# Redesigning a minibinder against an Acinetobacter phage tail protein

The site on this Acinetobacter phage tail protein posed a problem of mixed chemistry. Nonpolar side chains lay among charged groups, hydroxyls and exposed backbone, and covering such a surface strips water from polar and nonpolar atoms alike.

Target sequence: MTTQAQTENLAAITPVSKLVKLSHGIKLGDNTIFEITVRKPNVSHLKGINLRQLLDLNVDELKKLLPRITSPAIPEAAIDNMEILDFTTLTGDALSFLAPAAQATPTE

Starting sequence of the 77-residue minibinder: SEIEEFKEQIKELKNIKDPDEANTLGMRLYAGIRVFGKQHPEKRKEAKELLKELAKAFEESGSEEKAEFVKLFFNSN

Predicted structure:
Amino acid sequence: MTTQAQTENLAAITPVSKLVKLSHGIKLGDNTIFEITVRKPNVSHLKGINLRQLLDLNVDELKKLLPRITSPAIPEAAIDNMEILDFTTLTGDALSFLAPAAQATPTE
Amino acid sequence: SEIEEFKEQIKELKNIKDPDEANTLGMRLYAGIRVFGKQHPEKRKEAKELLKELAKAFEESGSEEKAEFVKLFFNSN
């Protein structure tokens, strides 16, 4: 079994990231991308971020967080120019890691 | 209308059996309704009612913690 196959299996078992599919896409350089990976934020990613305001969809807080947790990293200018549907999809998926659902650890 | 589209999506949320899919759709709906209310201040009451419908859908599907989360933002915008 190759290292590549092992890496793919681990991602499937413990999903700490989500692939976000965009309808309109984002232009980054010469490319337009329609798929962005969003990862679960850690403490370092949340540095300097007001979590209450982030969960309240404060755009300034979202513009701080999203570049840190997206791959490829989405610059603030790209966020400013996103189509609203794509922005809500991306934001909703990012917040799904942070919302206080039983999801944190479904241990029952 | 956008309001009716949100209502239809909230109904569809109740039919999703996979918890991870339901969580993802639920949080997309939360974000969508909140963005809608921010873009349309004149429809803030309607956006609040949509959030109440979303919270109720979470309660009915057994996602009480998500319902409480949404309730924290009934008066935000």
């Amino acid at each position: 079994m190759t290292t590549q196959a092992q890496t793919e299996n681990l991602a499937a078992i413990t999903p700490v990231s989500k692939l976000v599919k965009l309808s309109h896409g984002i232009k980054l350089g010469d490319n337009t991308i329609f798929e962005i990976t969003v990862r679960k934020p850690n403490v370092s990613h949340l540095k300097g971020i007001n979590l209450r305001q982030l969960l309240d969809l404060n755009v300034d807080e979202l513009k701080k967080l999203l570049p840190r947790i997206t791959s490829p990293a989405i610059p603030e200018a790209a966020i400013d120019n996103m189509e609203i549907l794509d922005f809500t999809t991306l934001t909703g998926d990012a917040l799904s890691f942070l919302a206080p659902a039983a999801q944190a650890t479904p241990t029952e | 209308s956008e309001i009716e589209e949100f209502k239809e999506q909230i109904k569809e949320l109740k039919n999703i059996k996979d918890p991870d899919e339901a969580n993802t759709l639920g949080m997309r709906l939360y974000a969508g309704i909140r963005v809608f209310g921010k873009q349309h201040p004149e429809k803030r009451k309607e956006a609040k009612e949509l959030l109440k419908e979303l919270a109720k859908a979470f309660e009915e599907s057994g996602s009480e913690e998500k319902a409480e989360f949404v309730k924290l933002f009934f008066n935000s915008n």

All structures and binding outcomes were predicted from models of the interface, and none was measured. In each round a script changed the parent sequence, meaning the best design so far, and the variant was compared with that parent. Residues belong to the binder unless identified as the target's.

## The middle of helix 2

Round 1 made A31D, at an alanine that only grazed target L57, T88, T91 and G92. By prediction, the change probably left the binder holding the target far less tightly. The variant could not be placed reliably. A carboxylate presumably cost too much to bury in this uncharged patch.

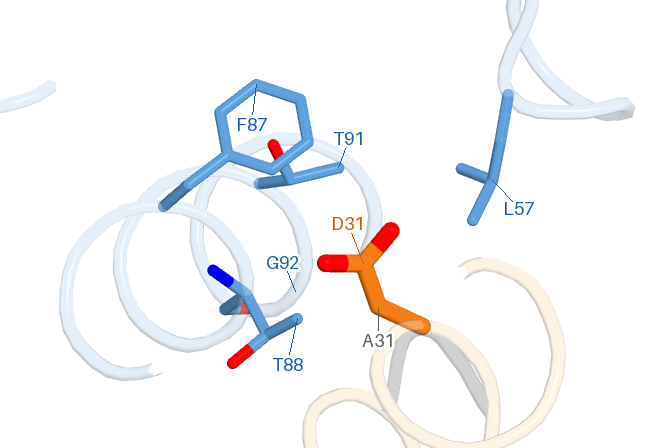
A31D laid onto the parent's pose, with the old side chain gray, the new one orange and target L57, F87, T88, T91 and G92 blue. Each close-up shows one of several predicted models, with close polar atoms joined by dashes; the description keeps to bonds found in a majority of the models.

Round 2 made A31V+E42Q, changing the same alanine and a loop glutamate with no stable target contact. The pair was expected to raise affinity and entered the parent sequence. V31 packed against target L57, T88, T91 and G92, although Y30, R34 and K38 lost some packing. Since Q42 also made no lasting contact, better nonpolar filling by valine was the likelier explanation, but neither change was tested alone.

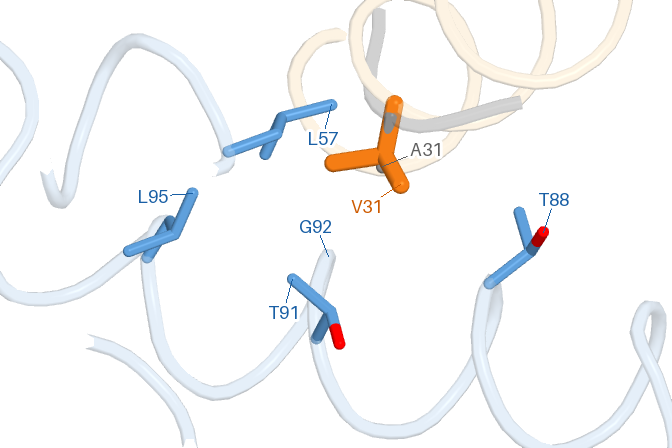
A31V beside target L57, T88, T91, G92 and L95.

Round 3 made T24V+M27I. T24 had hydrogen-bonded to target K18, and M27 had rested on target L95, S96 and A99. The pair appeared detrimental to predicted binding and was dropped. I27 kept those contacts and added target G92, whereas V24 only brushed target K18, D93 and S96. The missing hydroxyl was a plausible cost, though isoleucine may have contributed.

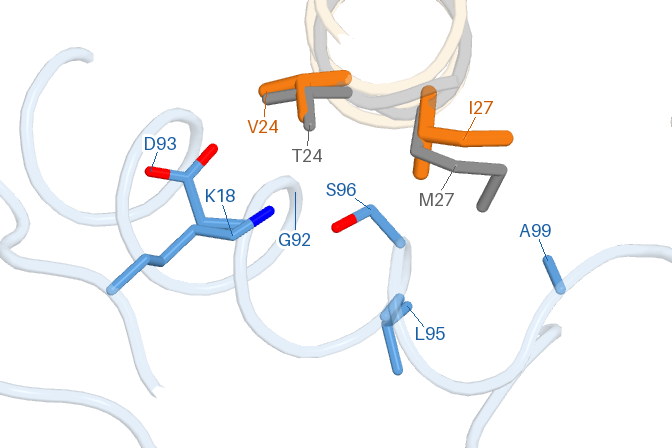
T24V+M27I beside target K18, G92, D93, L95, S96 and A99.

## Helix 4 and accompanying positions on helix 2

Round 4 made K66F in helix 4, where lysine had packed against target P100 and hydrogen-bonded to its backbone. The change was of interest because it improved predicted binding, and it was carried forward. F66 lay against target S96 and A99. T24 gained packing with target D93 and F73 with target R52, while N23, V35 and Q39 lost contacts. Burial of the ring may have outweighed the lost hydrogen bonding.

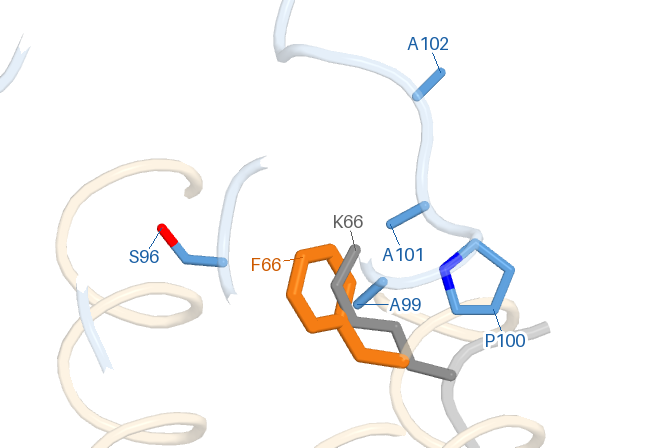
K66F beside target S96, A99, P100, A101 and A102.

Round 5 made E65L at the neighboring glutamate, which touched target P100. Against the parent sequence, the variant's modeled binding was judged far worse. L65 still touched the proline, so the local contacts did not explain the result. Indirect effects were possible, as R34 lost its hydrogen bond to the backbone of target D56, and T24 and F69 lost packing.

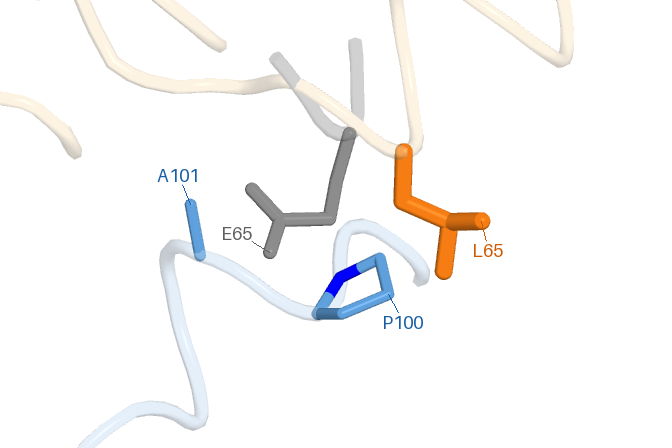
E65L beside target P100 and A101.

Round 6 made G32P+F73L. G32 in helix 2 had grazed target T88, and F73 in helix 4 had covered target R52, L55 and D56. The pair probably left the binder much less tightly bound, according to the model, and no dependable pose emerged. Proline lacks the amide hydrogen that a helix uses and may have distorted helix 2, but its effect could not be separated from loss of the aromatic ring.

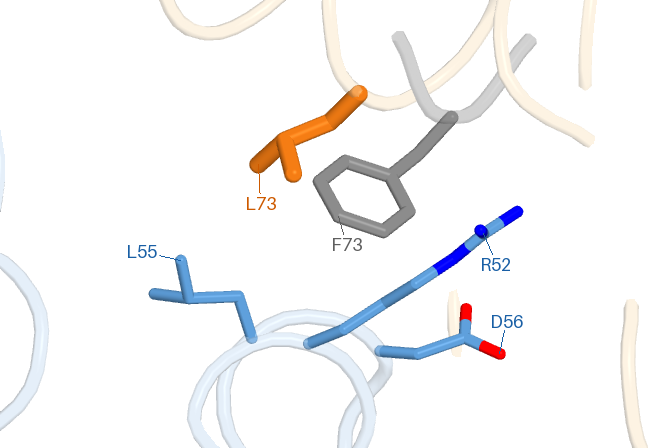
F73L beside target R52, L55 and D56.

Round 7 made T24S+E65D. T24 had hydrogen-bonded to target K18 and packed against target D93, while E65 had touched target P100. The changes were expected to leave affinity about intact, and the parent sequence stood. S24 kept the hydrogen bond without the packing, and D65 met target P100 and Q103. Retaining the hydroxyl and the carboxylate may have made the smaller side chains tolerable.

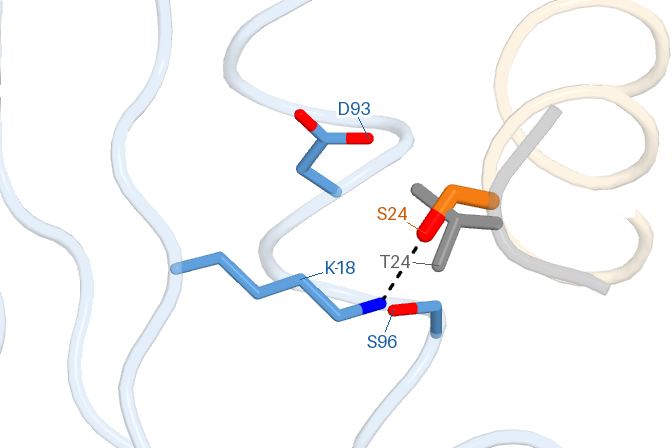
T24S beside target K18, D93 and S96.

## Helix 2 opposite the target's aspartates

Round 8 made R28F, replacing an arginine that packed against target T89 and formed a salt bridge with target D93. The change appeared highly detrimental to computed binding. F28 contacted target L85, T88 and T89, but the salt bridge was gone, as was the packing of T24 against target D93. The added nonpolar contact apparently could not replace the charge pair.

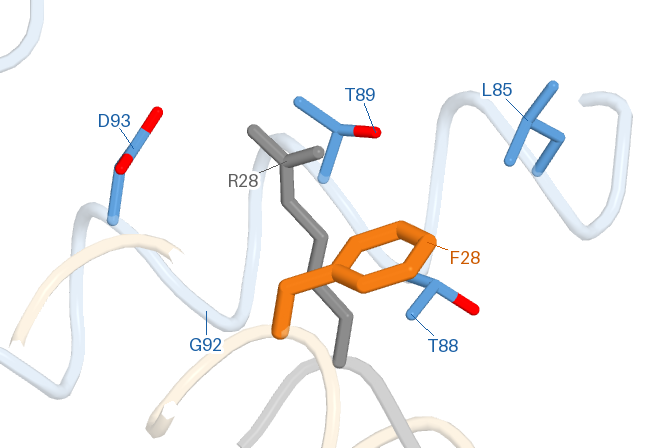
R28F beside target L85, T88, T89, G92 and D93.

Round 9 made R34L. This arginine had held target D56 through a salt bridge and a backbone hydrogen bond while lying against target L57. The change was notable because it severely impaired predicted binding. L34 kept only the leucine contact, and S76 lost its hydrogen bond to target D56. K38 reached the backbone of that aspartate, which seemingly did not make up for leaving its charge unpaired.

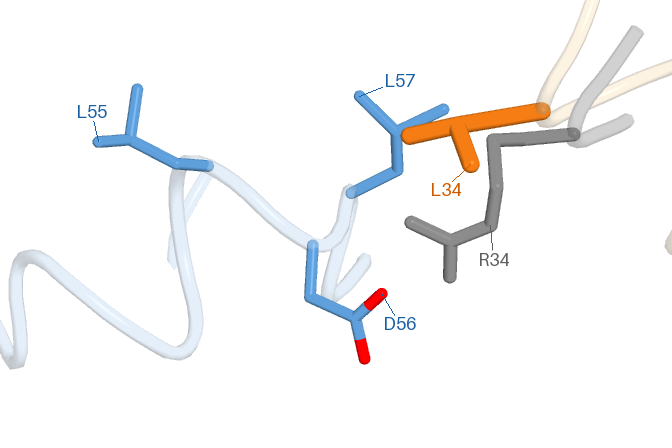
R34L beside target L55, D56 and L57.

Round 10 made R28Y+V31A, changing the arginine that met target T89 and D93 and the valine seated on target L57, T88 and T91. Compared with the parent sequence, the variant was judged far worse in predicted binding. Its placement was uncertain, so no new contacts could be assigned. Loss of the charge and reduced nonpolar filling may both have mattered.

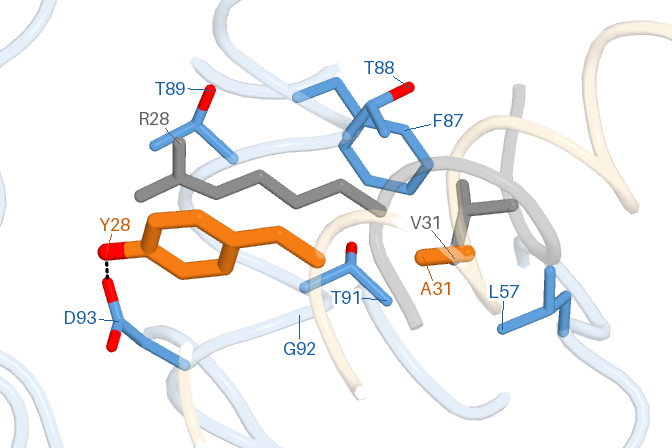
R28Y+V31A beside target L57, T88, T89, T91 and D93.

Round 11 made R34N, again at the arginine that engaged target D56 and L57. The model indicated that this probably left the binder far more loosely attached. N34 touched only target L57. Polar asparagine thus fared like nonpolar leucine, suggesting that the position needed reach and positive charge.

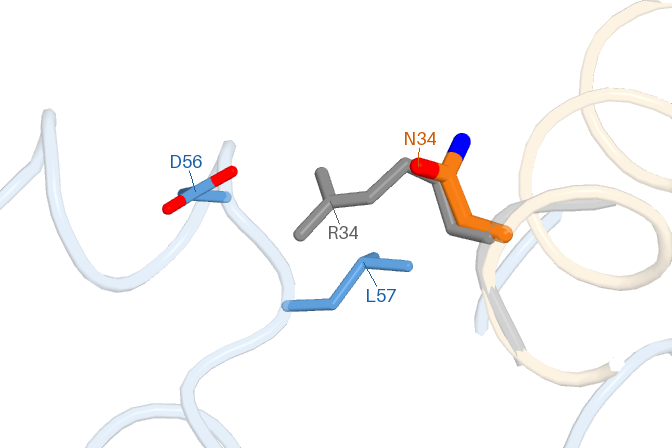
R34N beside target D56 and L57.

## The C-terminal part of helix 2

Round 12 made V35Q, at a valine in marginal contact with target I84, F87 and T88. The change was expected to lower affinity and was not kept. Q35 did pack against target F87, but its amide gained no hydrogen bond to the target and was probably a poor match for this largely nonpolar patch.

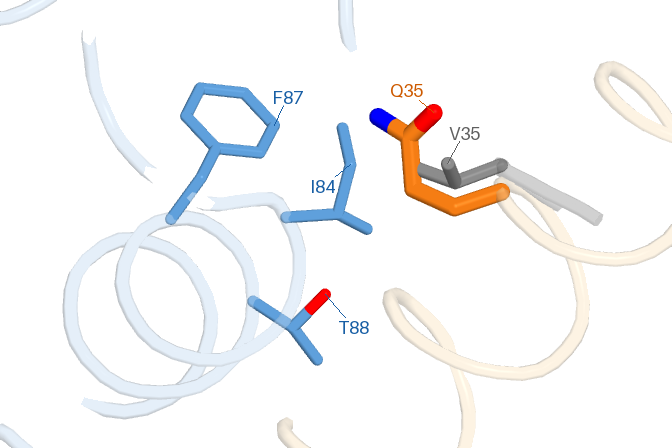
V35Q beside target I84, F87 and T88.

Round 13 made G32A+V35F+K38R. G32 had skimmed target T88, V35 had skimmed target I84, F87 and T88, and K38 had no persistent contact. The combination appeared beneficial to predicted binding and became the parent sequence. F35 packed against target L57, I84 and F87. R38 hydrogen-bonded to the backbone of target D56 and L57 and lay against the latter, while A32 remained marginal. Farther off, D20 gained a salt bridge with target K18. Aromatic burial, new hydrogen bonds and the helical preference of alanine could all have helped, and no variant isolated them.

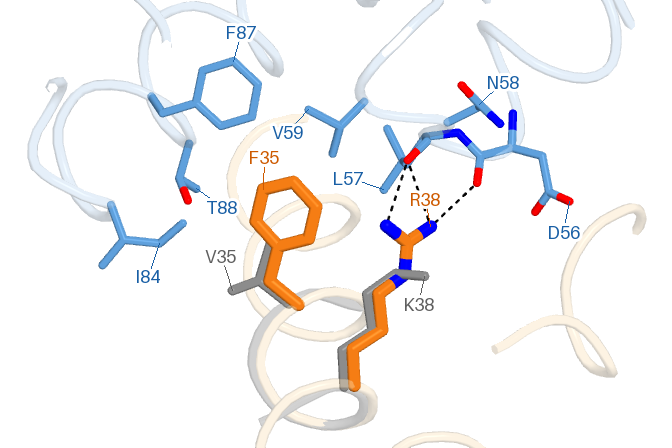
V35F+K38R beside target D56, L57, I84, F87 and T88.

## Across the face of helices 2 and 4

Round 14 made R28S, shortening the arginine that contacted target T89 and paired with target D93. The change merited attention because it weakened predicted binding. S28 only grazed target T88, T89, G92 and D93, again pointing to the lost salt bridge. The penalty was milder than for phenylalanine, although the parent sequences differed.

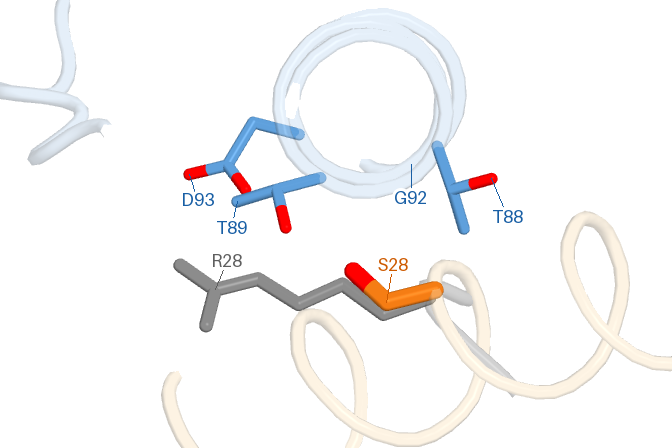
R28S beside target T88, T89, G92 and D93.

Round 15 made R34L+F69Y. R34 had engaged target D56 and L57, and F69 in helix 4 had packed against target L55, A99 and A102. Relative to the parent sequence, computed binding was judged far worse, and the model settled on no reliable pose. R34L alone had been very costly in an earlier parent and may have sufficed here, leaving the effect of tyrosine unknown.

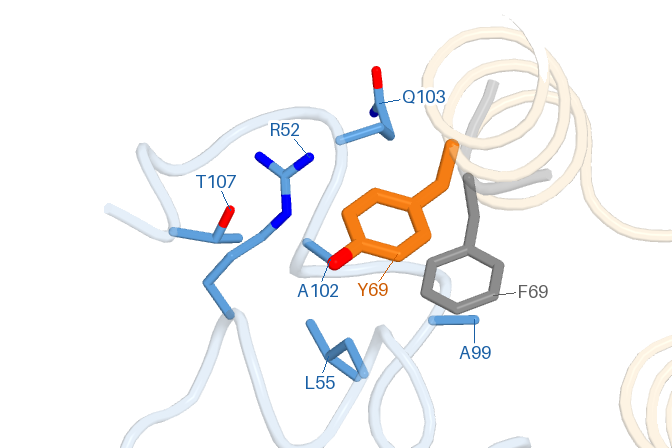
F69Y laid onto the parent's pose, beside target R52, L55, A99, A102 and Q103.

Round 16 made F35Y+F66L+F69Y. F35 had contacted target L57, I84 and F87, F66 target A99 and P100, and F69 target L55, A99 and A102. The changes probably loosened binding, as modeled. Y35 and Y69 hydrogen-bonded to the backbone of target L57 and L55, respectively, and L66 kept its predecessor's contacts. However, Y30 lost its own bond to target L55, and D20 lost its salt bridge. The new hydroxyls may have rearranged polar contacts without net gain, though the smaller residue at 66 could also have contributed.

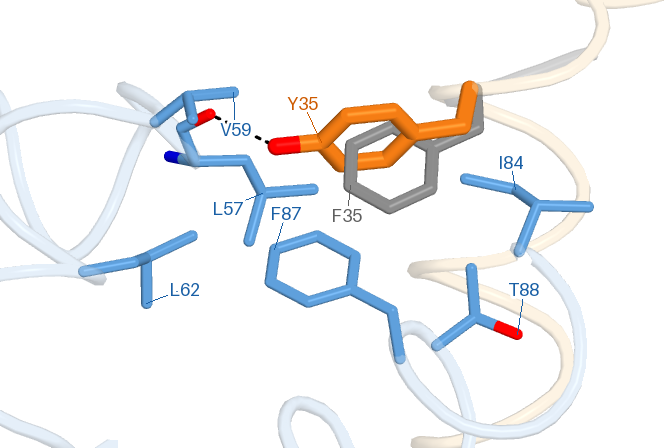
F35Y beside target L57, V59, I84, F87 and T88.

Round 17 made R34K+F66S, at the arginine on target D56 and L57 and the ring on target A99 and P100. The pair was expected to reduce affinity. K34 preserved the salt bridge and packing but not the backbone hydrogen bond, and S66 scarcely reached target P100, A101 and A102. Lysine may have been a partial substitute for arginine, but its cost could not be separated from the lost packing at 66.

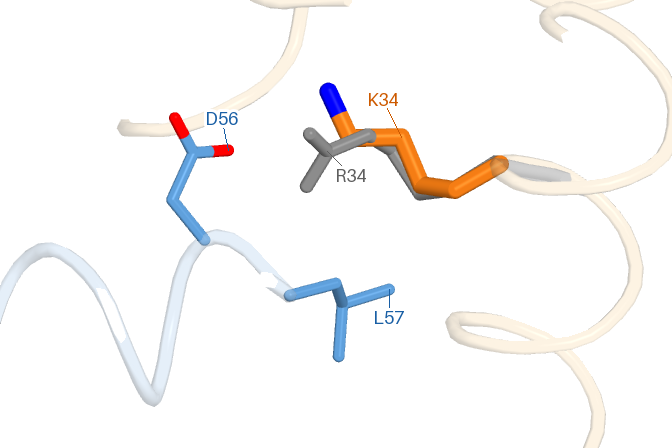
R34K beside target D56 and L57.

Round 18 made T24V+E65R+F66K. T24 had met target K18 and D93, E65 target P100 and Q103, and F66 target A99 and P100. The set appeared harmful to modeled binding. V24 touched target K18 without a hydrogen bond, and D20 lost its salt bridge to that lysine. R65 kept the glutamate's contacts, K66 made only glancing ones, and N23 regained a bond to the backbone of target S96. The missing hydroxyl, missing ring and reversed charge were all possible causes.

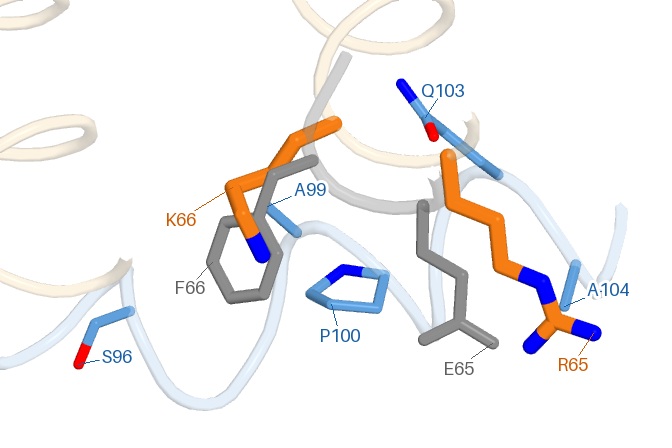
E65R+F66K beside target S96, A99, P100, Q103 and A104.

Round 19 made R28E+R38Q+E65F. R28 had paired with target D93, R38 had bonded to the backbone of target D56 and L57, and E65 had touched target P100 and Q103. The combination was instructive because it greatly impaired predicted binding. E28 placed a negative charge near target D93, Q38 made no sustained contact, and F65 shifted to target A99. D20, M27 and F66 also lost contacts. Charge repulsion probably added to these losses.

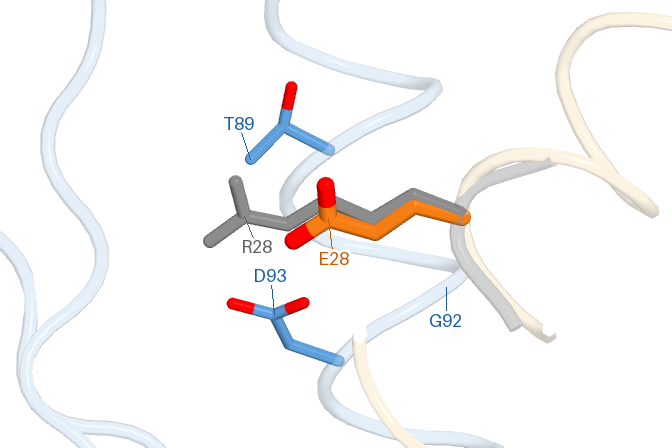
R28E beside target T89, G92 and D93.

## The interface as a whole

The best design came from round 13 and carried A31V+G32A+V35F+K38R+E42Q+K66F. It was predicted to bind far better than the starting design, with a confidently modeled interface.

Final sequence: SEIEEFKEQIKELKNIKDPDEANTLGMRLYVAIRFFGRQHPQKRKEAKELLKELAKAFEESGSEEFAEFVKLFFNSN

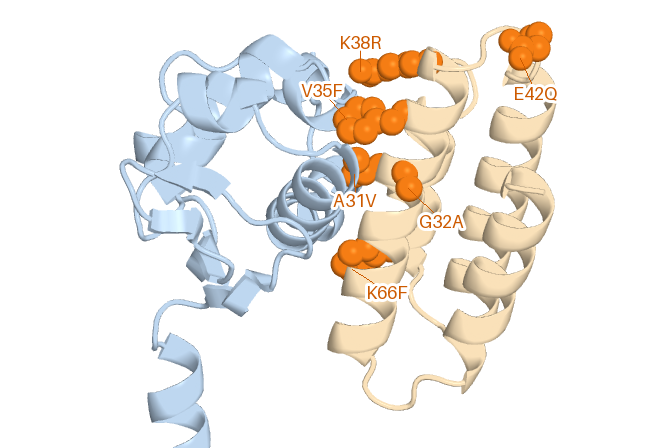
The final complex, with the target pale blue, the binder pale orange and side chains that differ from the start as orange spheres.

The predictions favored a nonpolar face on helix 2 bordered by arginines, with R28 paired to target D93, R34 paired to target D56, and R38 reaching the backbone of target D56 and L57. The preferred designs had valine at 31 and phenylalanine at 35 around target L57, and a hydroxyl at 24 for target K18, although support for these residues and for R38 came largely from combined changes. On helix 4, the predictions favored phenylalanine at 66 near target A99 and an acidic residue at 65, the latter for unclear reasons. M27, Y30, F69 and F73 supplied further packing but were never tested alone.

The predictions argued against removing the positive charge at 28 or 34, and against aspartate at 31, glutamine at 35, leucine at 65 and probably proline within helix 2. Extra packing did not appear to compensate for leaving a target aspartate without its partner.